# Reading a Binding Surface: Substitutions on a Minibinder for a PLAT Domain-Containing Protein

The surface this binder covers is a mix of strand and loop on a PLAT domain-containing protein from leotiomyceta, a large group of fungi. The patch is uneven in character: greasy side chains sit beside acidic ones, and a pair of glycines leaves part of the backbone exposed. The binder is a small protein of 77 residues. The structures here are computed, and every change in binding is a model's forecast, not a laboratory observation.

Target sequence: MRMMRMMRTMRSYSHGPFGDATHEVWMHLRLIPEFGGDGTFCGVLVLNDTGSTILTVFTSDFQHLGNTQGYGGWMEESLVTDANGAATVLPQLLVQVQLVDNHGEPWGDWIVEQAIVRTPTEAVERLSGRNFRNVFYIGTGPGNHVLAVSASKGGLTSLL

Starting binder sequence: VTSRRVRVTGPGVDAKLVLIQPQLYVQVKDPNDPSRRPTVYLLPYRVDPEDFPSLPATVRVTDLGGGRYRIDVEVRR

Structure prediction before any mutation:
Amino acid sequence: MRMMRMMRTMRSYSHGPFGDATHEVWMHLRLIPEFGGDGTFCGVLVLNDTGSTILTVFTSDFQHLGNTQGYGGWMEESLVTDANGAATVLPQLLVQVQLVDNHGEPWGDWIVEQAIVRTPTEAVERLSGRNFRNVFYIGTGPGNHVLAVSASKGGLTSLL
Amino acid sequence: VTSRRVRVTGPGVDAKLVLIQPQLYVQVKDPNDPSRRPTVYLLPYRVDPEDFPSLPATVRVTDLGGGRYRIDVEVRR
């Protein structure tokens, strides 16, 4: 007998320098093909930060992406103020991200995000944008050891 | 992502409307200066995909000098 399972879910575990209280999600990053992206992509590890509405990526993420000079998805630079009131002007663009499962395989479709570009430092991490949270059901259990991401509500509850 | 060209009034720039549902953008390019990359601006409109192909819109460009432009987009209905 063949059973059809509608299970488009994945888990992301708390790891890395932020300890057990944080969740990171693996994503592919590319320039949008309709704006001149050439289909190249890179892998980025992104902190799930529900307080962030704009995706944060690094200058180094673009080193392997083609056609950044001619790319038509750049926006006006963003003025960003940190918690201490210091202001910085950062490049801003539209990009696409795609979730990546625990086996390194694409998990779902490309999602458009508005992104700012920062120089990587020890104190700066990639932060998730709002569209990832517009598309998927997202949940966590006590202790924040697991972030569950699902295309369906039923798929989410089976992981938690 | 869907785009279409629109009529531009003002200095010689090209414009396309771009729909990334439900948000509307305009992409502007100077066709006479290949060193200037196209730039995308978020517009204060939400548009359903079925309305986008015929969306009545005009783009007016005002040259502010010093390499700056003001871009006014009017979307009817």

On the target, the loop from Gly72 to Glu76 forms one side of the site. Phe35, Leu94 and Val112 supply greasy surface, and Glu34 and Glu76 supply negative charge. In the starting binder, the strand containing Val40 and Tyr41 runs along the glycine-rich loop, while Val18, Ile20 and Tyr25 cover greasy surface nearby. Each variant below is built on the running best and compared with it.

## Isoleucine 20 to valine, with valine 40 to isoleucine

In the starting binder, Ile20 rests on the target's Val112. Val40 lies against Gly73, and its backbone hydrogen-bonds with the backbone of Trp74. The two substitutions trade a little bulk between two strand positions.

For this pair, the model expects binding to rise, and both substitutions are carried forward. Val20 now meets Ile32, Glu34 and Phe35. Ile40 keeps the backbone bond and reaches Phe35, Gly73, Met75 and Leu94. The wider greasy contact at 40 probably helps, though the pair is not separated.

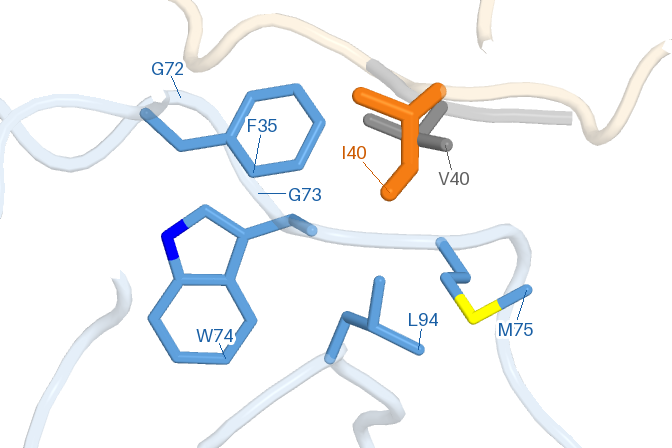
Valine 40 to isoleucine, with the old side chain in gray, the new one in orange, and target residues including Phe35, Gly73, Trp74, Met75 and Leu94 in blue. These views use one predicted model apiece and draw its polar contacts as dashes; the discussion ignores those that don't recur across predictions.

## Proline 38 to arginine

Pro38 sits in a binder loop, against the target's Gly72. Arginine is longer, flexible and charged.

Proline 38 to arginine is a large predicted loss for binding, so the running best stays as it is. The model cannot place this variant reliably, and no new contacts can be read. Arginine gives up proline's compact, rigid ring, which probably suits the spot beside glycine better.

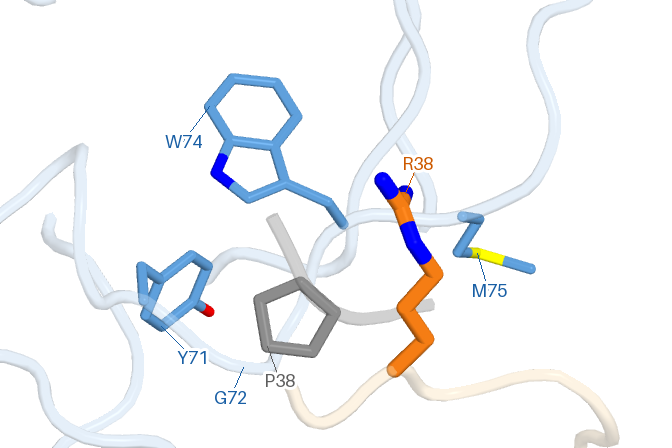
Proline 38 to arginine, near target residues Tyr71, Gly72, Trp74 and Met75.

## Valine 20 to tyrosine, with arginine 37 to leucine

Val20 touches Ile32, Glu34 and Phe35 of the target, and Arg37, in a loop, lies against Trp74. This variant puts a large aromatic ring at 20 and removes the charge at 37.

The pair, applied to this binder, is predicted to yield a much looser binder of the target, and neither substitution is kept. The modelled pose is too uncertain to show what the new side chains touch. Tyrosine may simply be too large for the space valine fills, but the change at 37 could equally be responsible.

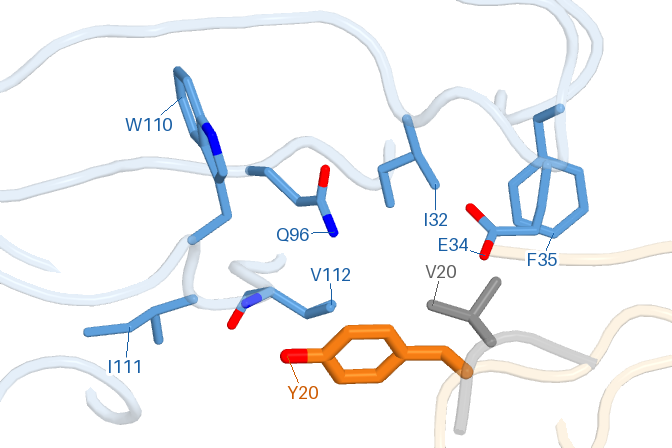
Valine 20 to tyrosine, laid onto the earlier design's pose, near target residues Ile32, Glu34, Phe35 and Val112.

## Proline 38 to leucine, with isoleucine 40 to histidine

Pro38 again starts against Gly72. Ile40 covers Phe35, Gly73, Met75 and Leu94 while its backbone pairs with Trp74.

Here is the call for this pair: predicted binding is sharply down, and the running best is unchanged. No dependable arrangement emerges at either position. Histidine is more polar than isoleucine and probably suits that greasy surface less well, though leucine 38 may share the blame.

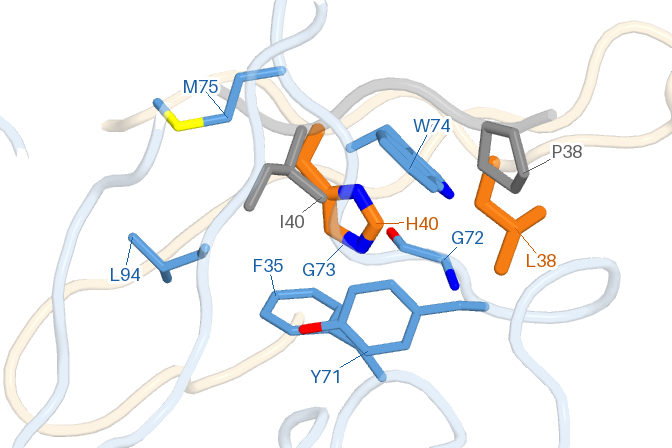
Proline 38 to leucine and isoleucine 40 to histidine, laid onto the earlier design's pose, near target residues Phe35, Gly72, Gly73, Met75 and Leu94.

## Valine 18 to asparagine, with threonine 39 to arginine

Val18 lies on the target's Glu34 and Phe35, and Thr39 lies on Met75. One substitution swaps a greasy side chain for a polar one; the other swaps a small side chain for a long, charged one.

For this pair, the model expects binding to fall a long way, so both are dropped. The new contacts cannot be trusted. Asparagine is likely a poorer match for Phe35 than valine is, but the two changes are not told apart.

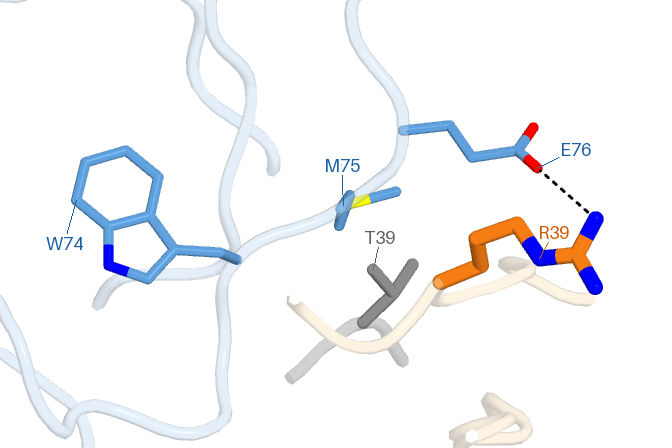
Threonine 39 to arginine, near target residues Trp74, Met75 and Glu76.

## Tyrosine 41 to glutamine

Tyr41, on the same strand as Ile40, lies against the target's Glu76 and hydrogen-bonds to it. Glutamine is polar too, but has no ring.

Tyrosine 41 to glutamine is a large loss for binding, by the model's estimate, and tyrosine stays. The model gives no firm position for Gln41. Since glutamine can also hydrogen-bond, the missing aromatic ring is the likelier cause.

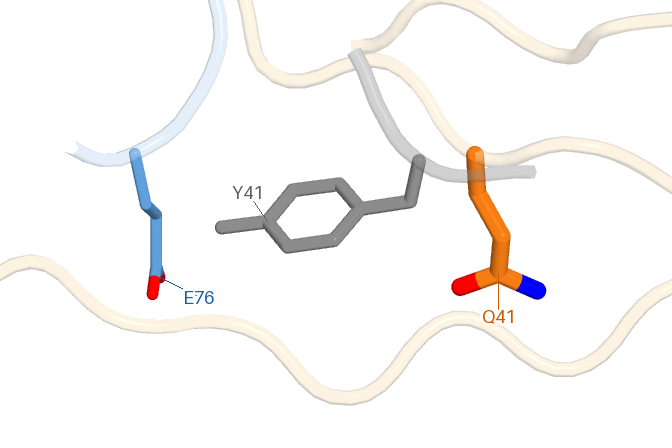
Tyrosine 41 to glutamine, beside target residue Glu76.

## Arginine 37 to glutamate, with proline 38 to valine

These neighbors share a loop: Arg37 rests on Trp74 and Pro38 on Gly72. The variant reverses the charge at 37 and removes the proline ring at 38.

The pair, applied to this binder, is expected to yield a far looser binder of the target, so it goes no further. Where the altered loop would sit is left unresolved. Glutamate may be unwelcome on a surface that already carries acidic residues, but valine 38 changes at the same time.

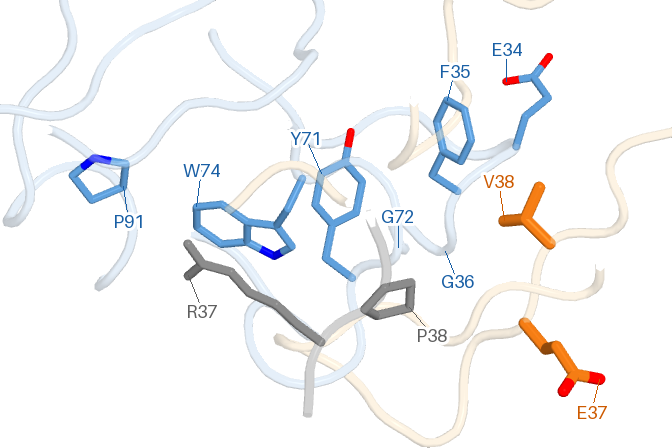
Arginine 37 to glutamate and proline 38 to valine, laid onto the earlier design's pose, near target residues Glu34, Gly72, Trp74 and Pro91.

## Leucine 19 to serine, with tyrosine 25 to asparagine

Leu19 only grazes the target's Glu34. Tyr25 does more, covering Phe35 and Leu94. Both replacements are smaller and more polar.

Here is the call for this pair: binding is far down in the prediction, and the running best stands. Neither new residue has a believable set of contacts. Asparagine lacks the ring that covers Phe35 and Leu94, a probable cost, though serine 19 cannot be ruled out.

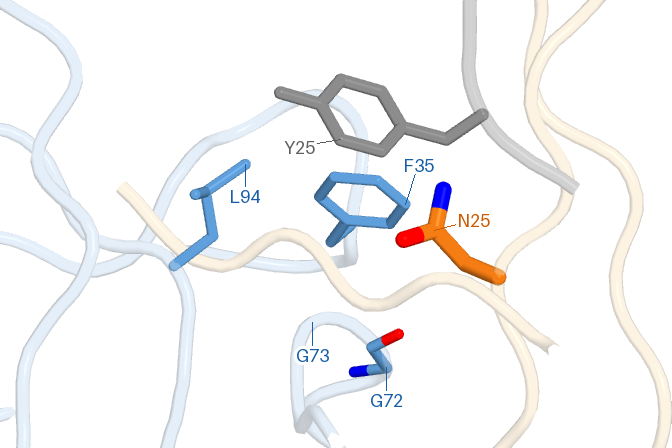
Tyrosine 25 to asparagine, laid onto the earlier design's pose, near target residues Phe35, Gly72, Gly73 and Leu94.

## Glutamine 27 to arginine, with isoleucine 40 to valine

The side chain of Gln27 hydrogen-bonds to the backbone of the target's Gly72. Ile40 holds its greasy contacts and its backbone bond to Trp74. Valine at 40 is what the starting binder carried.

For this pair, the model expects binding to fall steeply, and neither change is adopted. The interface cannot be read with any assurance. Arginine puts a charge where a neutral amide had been, a plausible cause, but the trimming at 40 may contribute.

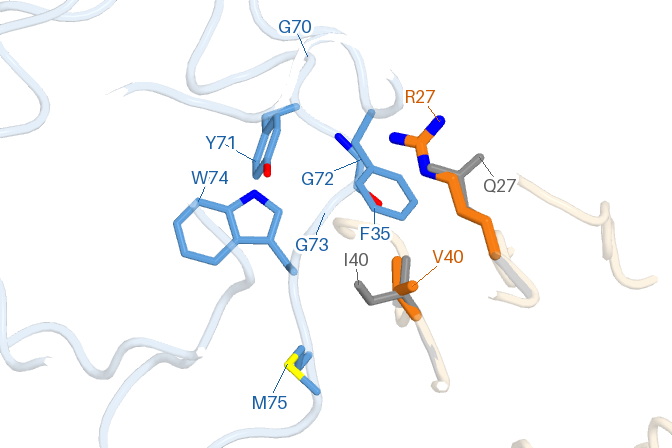
Glutamine 27 to arginine and isoleucine 40 to valine, laid onto the earlier design's pose, near target residues Phe35, Gly72, Gly73 and Met75.

## Glutamine 27 to lysine

Here position 27 changes alone. Gln27 still bonds to the backbone of Gly72; lysine would bring a positive charge.

Glutamine 27 to lysine is predicted to be a large loss for binding, and glutamine is retained. The model commits to no clear placement for Lys27. The neutral amide seems to suit this backbone site better than a charged chain.

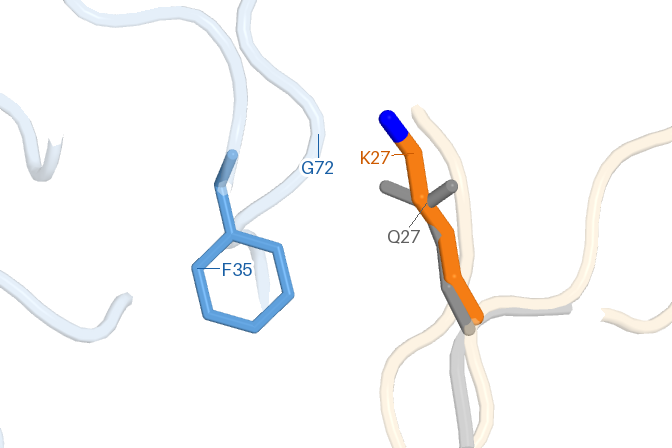
Glutamine 27 to lysine, laid onto the earlier design's pose, near target residues Phe35 and Gly72.

## Glutamine 27 to arginine, with tyrosine 41 to phenylalanine

Gln27 bonds to the backbone of Gly72, and Tyr41 both covers Glu76 and hydrogen-bonds to it. Phenylalanine keeps the ring but loses the hydroxyl.

The pair, applied to this binder, yields a much looser binder of the target in the model's view, and it is set aside. Its contacts remain undefined. Phenylalanine cannot make tyrosine's side-chain hydrogen bond, but with arginine 27 present, the hydroxyl's worth stays unknown.

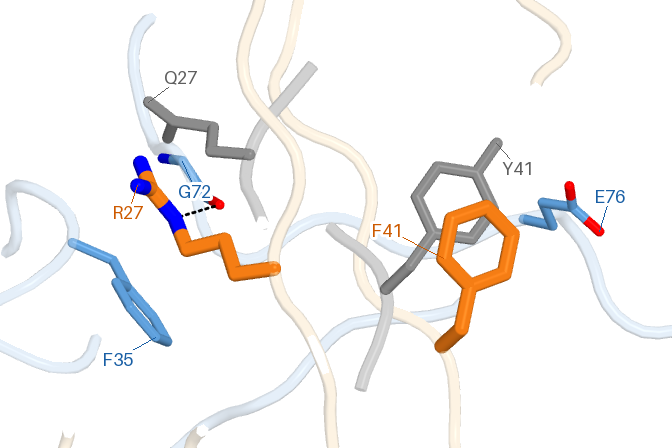
Glutamine 27 to arginine and tyrosine 41 to phenylalanine, near target residues Phe35, Gly72 and Glu76.

## Isoleucine 40 to glutamine

This variant changes only Ile40, the residue that spans Phe35, Gly73, Met75 and Leu94. Glutamine is of similar length but polar.

Here is the call for isoleucine 40 to glutamine: binding is predicted to be sharply down, and isoleucine remains. The model loses its grip on the complex. A polar amide is probably a poor partner for Phe35, Met75 and Leu94.

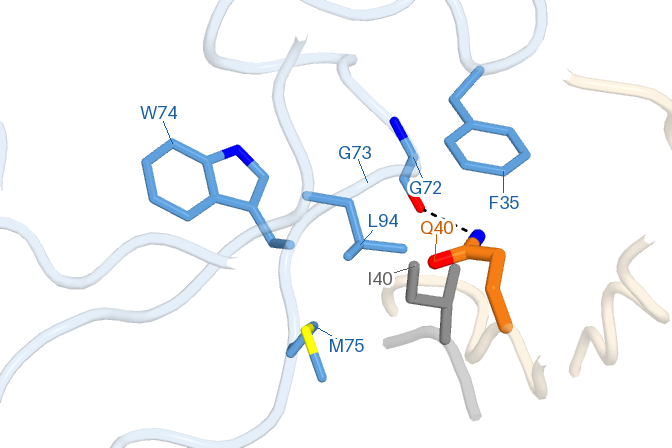
Isoleucine 40 to glutamine, near target residues Phe35, Gly73, Trp74, Met75 and Leu94.

## Arginine 37 to threonine, with threonine 39 to tryptophan

Arg37 lies on the target's Trp74 and Thr39 on Met75. The variant shortens the first side chain and greatly enlarges the second.

For this pair, the model expects binding to drop heavily, so the running best is kept. Nothing reliable can be said about the new contacts. Tryptophan may be too bulky for threonine's place, but the loss of arginine is an equally open explanation.

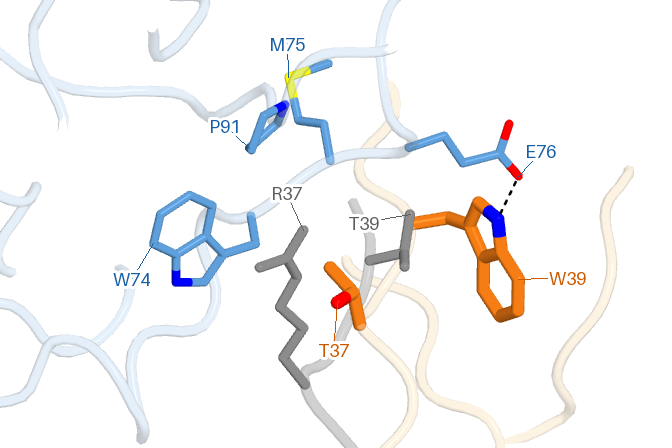
Arginine 37 to threonine and threonine 39 to tryptophan, near target residues Trp74, Met75, Glu76 and Pro91.

## Proline 38 to valine

Pro38, against Gly72, is now replaced on its own. Valine is also compact and greasy, but has no ring tying its side chain to the backbone.

Proline 38 to valine is a large loss for binding, according to the model, and proline stays. The variant's pose is not dependable. Because valine resembles proline in greasiness, the rigid ring is the likely difference that matters.

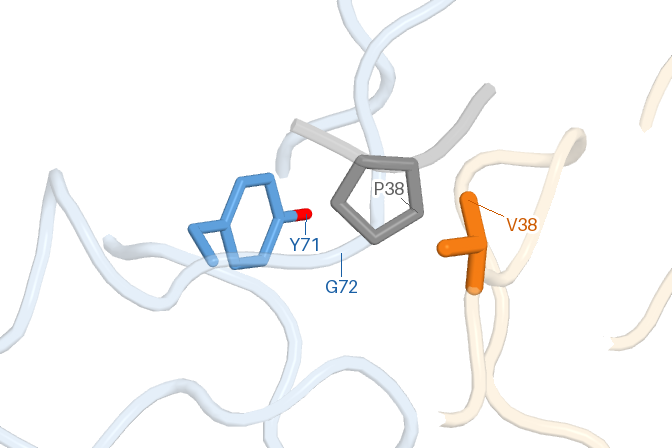
Proline 38 to valine, laid onto the earlier design's pose, near target residues Tyr71 and Gly72.

## Arginine 37 to lysine, with tyrosine 41 to asparagine

Arg37 rests on Trp74, and Tyr41 covers and hydrogen-bonds to Glu76. Lysine preserves the positive charge; asparagine removes the ring.

The pair, applied to this binder, is modelled to yield a far looser binder of the target, and it is not carried forward. The new arrangement cannot be pinned down. Losing the ring at 41 is a likely contributor, while the effect of lysine 37 stays hidden.

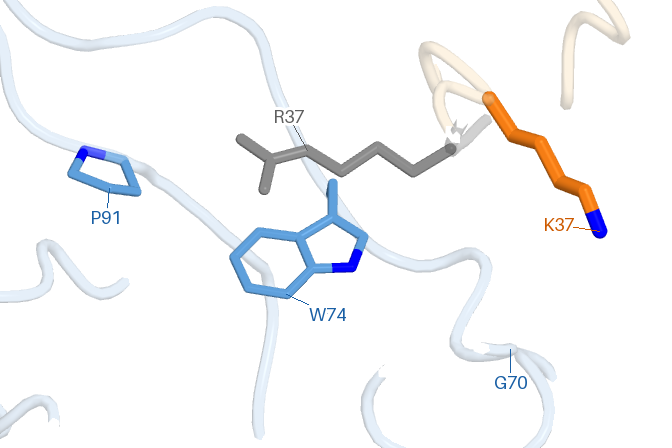
Arginine 37 to lysine, laid onto the earlier design's pose, near target residues Gly70, Trp74 and Pro91.

## Glutamine 27 to glutamate

Glutamate is nearly the same size as glutamine but carries a negative charge. The residue it replaces bonds to the backbone of Gly72.

Here is the call for glutamine 27 to glutamate: predicted binding is far down, and glutamine holds its place. No trustworthy contacts remain to describe. With size almost unchanged, the charge is the probable problem.

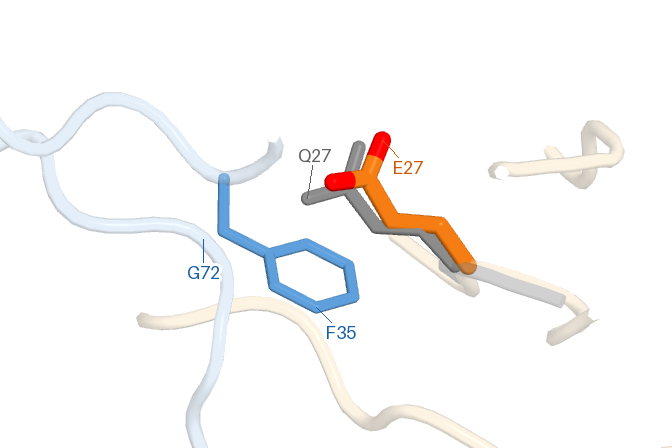
Glutamine 27 to glutamate, laid onto the earlier design's pose, near target residues Phe35 and Gly72.

## Leucine 42 to proline

Leu42 follows Tyr41 on the strand and has no steady contact with the target. Proline is more rigid.

For leucine 42 to proline, the model expects binding to rise, and the variant becomes the running best. Pro42 makes only a faint contact with Met75, too little to explain the gain.

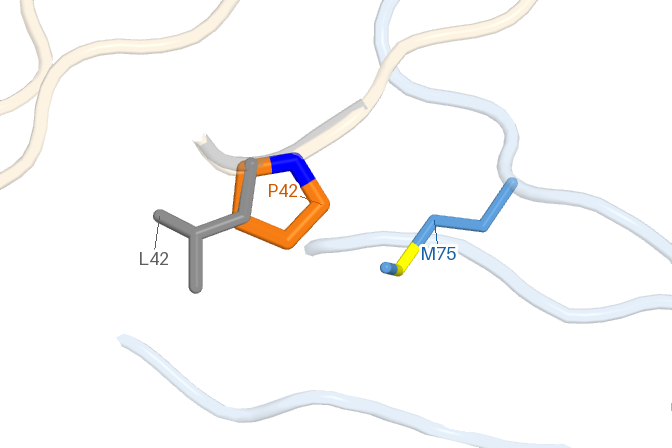
Leucine 42 to proline, near target residue Met75.

## Lysine 29 to arginine

Lys29 sits on the same strand as Gln27 but has no steady contact with the target. Arginine keeps the positive charge.

Lysine 29 to arginine is a large predicted loss for binding, so lysine stays. The model again offers no reliable pose, and the contacts give no reason for so large an effect from so mild a change.

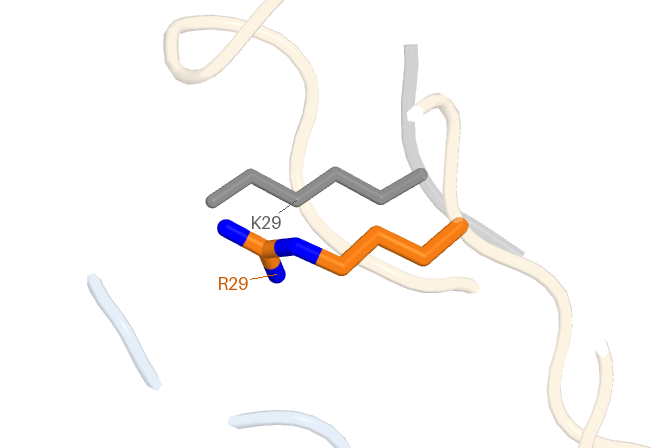
Lysine 29 to arginine, with no target residue close enough to be drawn.

## Proline 11 to glutamate, with proline 22 to glycine

Both prolines lie in binder loops, and neither has a steady contact with the target. The variant adds a negative charge at 11 and flexibility at 22.

The pair, applied to this binder, is predicted to yield a tighter binder of the target, and both substitutions are kept. Glu11 and Gly22 still touch nothing on the target. Contacts appear elsewhere: Thr2 meets Glu34, the side chain of Gln21 hydrogen-bonds to the backbone of Trp110, and Thr39 reaches Glu76. The gain may come through these, but which substitution matters is unresolved.

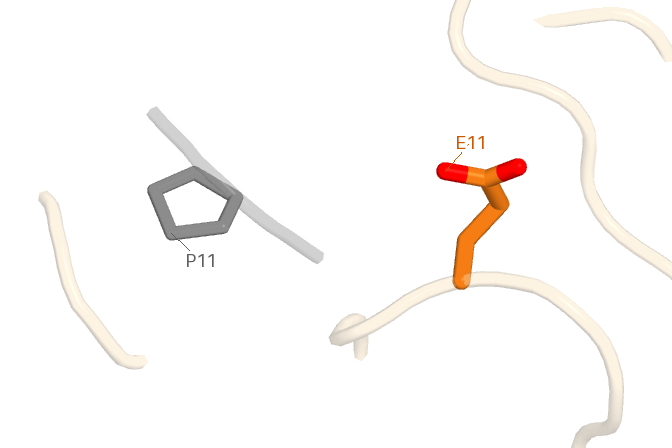
Proline 11 to glutamate, with the old binder laid onto the new pose and no target residue close enough to be drawn.

## The final design

The last variant is the overall best, and its predicted binding is far better than the starting binder's.

Final binder sequence: VTSRRVRVTGEGVDAKLVLVQGQLYVQVKDPNDPSRRPTIYPLPYRVDPEDFPSLPATVRVTDLGGGRYRIDVEVRR

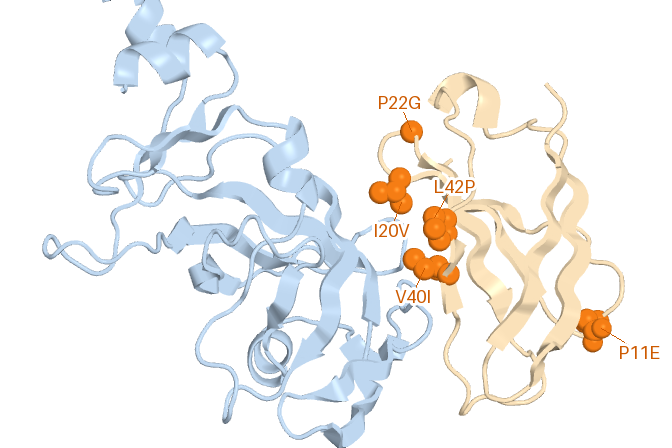
The whole final complex, with the target in pale blue, the binder in pale orange, and side chains that differ from the start as orange spheres.

## What this target wants from a binder

The predictions favor a greasy, branched side chain at 40, against Phe35, Met75 and Leu94; glutamine there is costly by itself. Valine suits 18 and 20, and tyrosine suits 25, though their replacements were tested only in pairs.

Beside the glycines, the model favors a neutral glutamine at 27 and a proline at 38. Lysine or glutamate at 27, and arginine or valine at 38, each carry a large predicted cost alone. At 41, tyrosine serves Glu76 well, and its ring appears to matter; the hydroxyl's share is unsettled. Arg37 and Thr39 make useful-looking contacts with Trp74 and Met75, but no variant isolates either.

What to avoid, then, is charge at 27, polarity at 40, and loss of the ring at 38 or 41. Positions away from the target deserve care too: changes at 42 and at the 11 and 22 pair are predicted to help, while a mild one at 29 is predicted to hurt, and direct contacts do not account for it.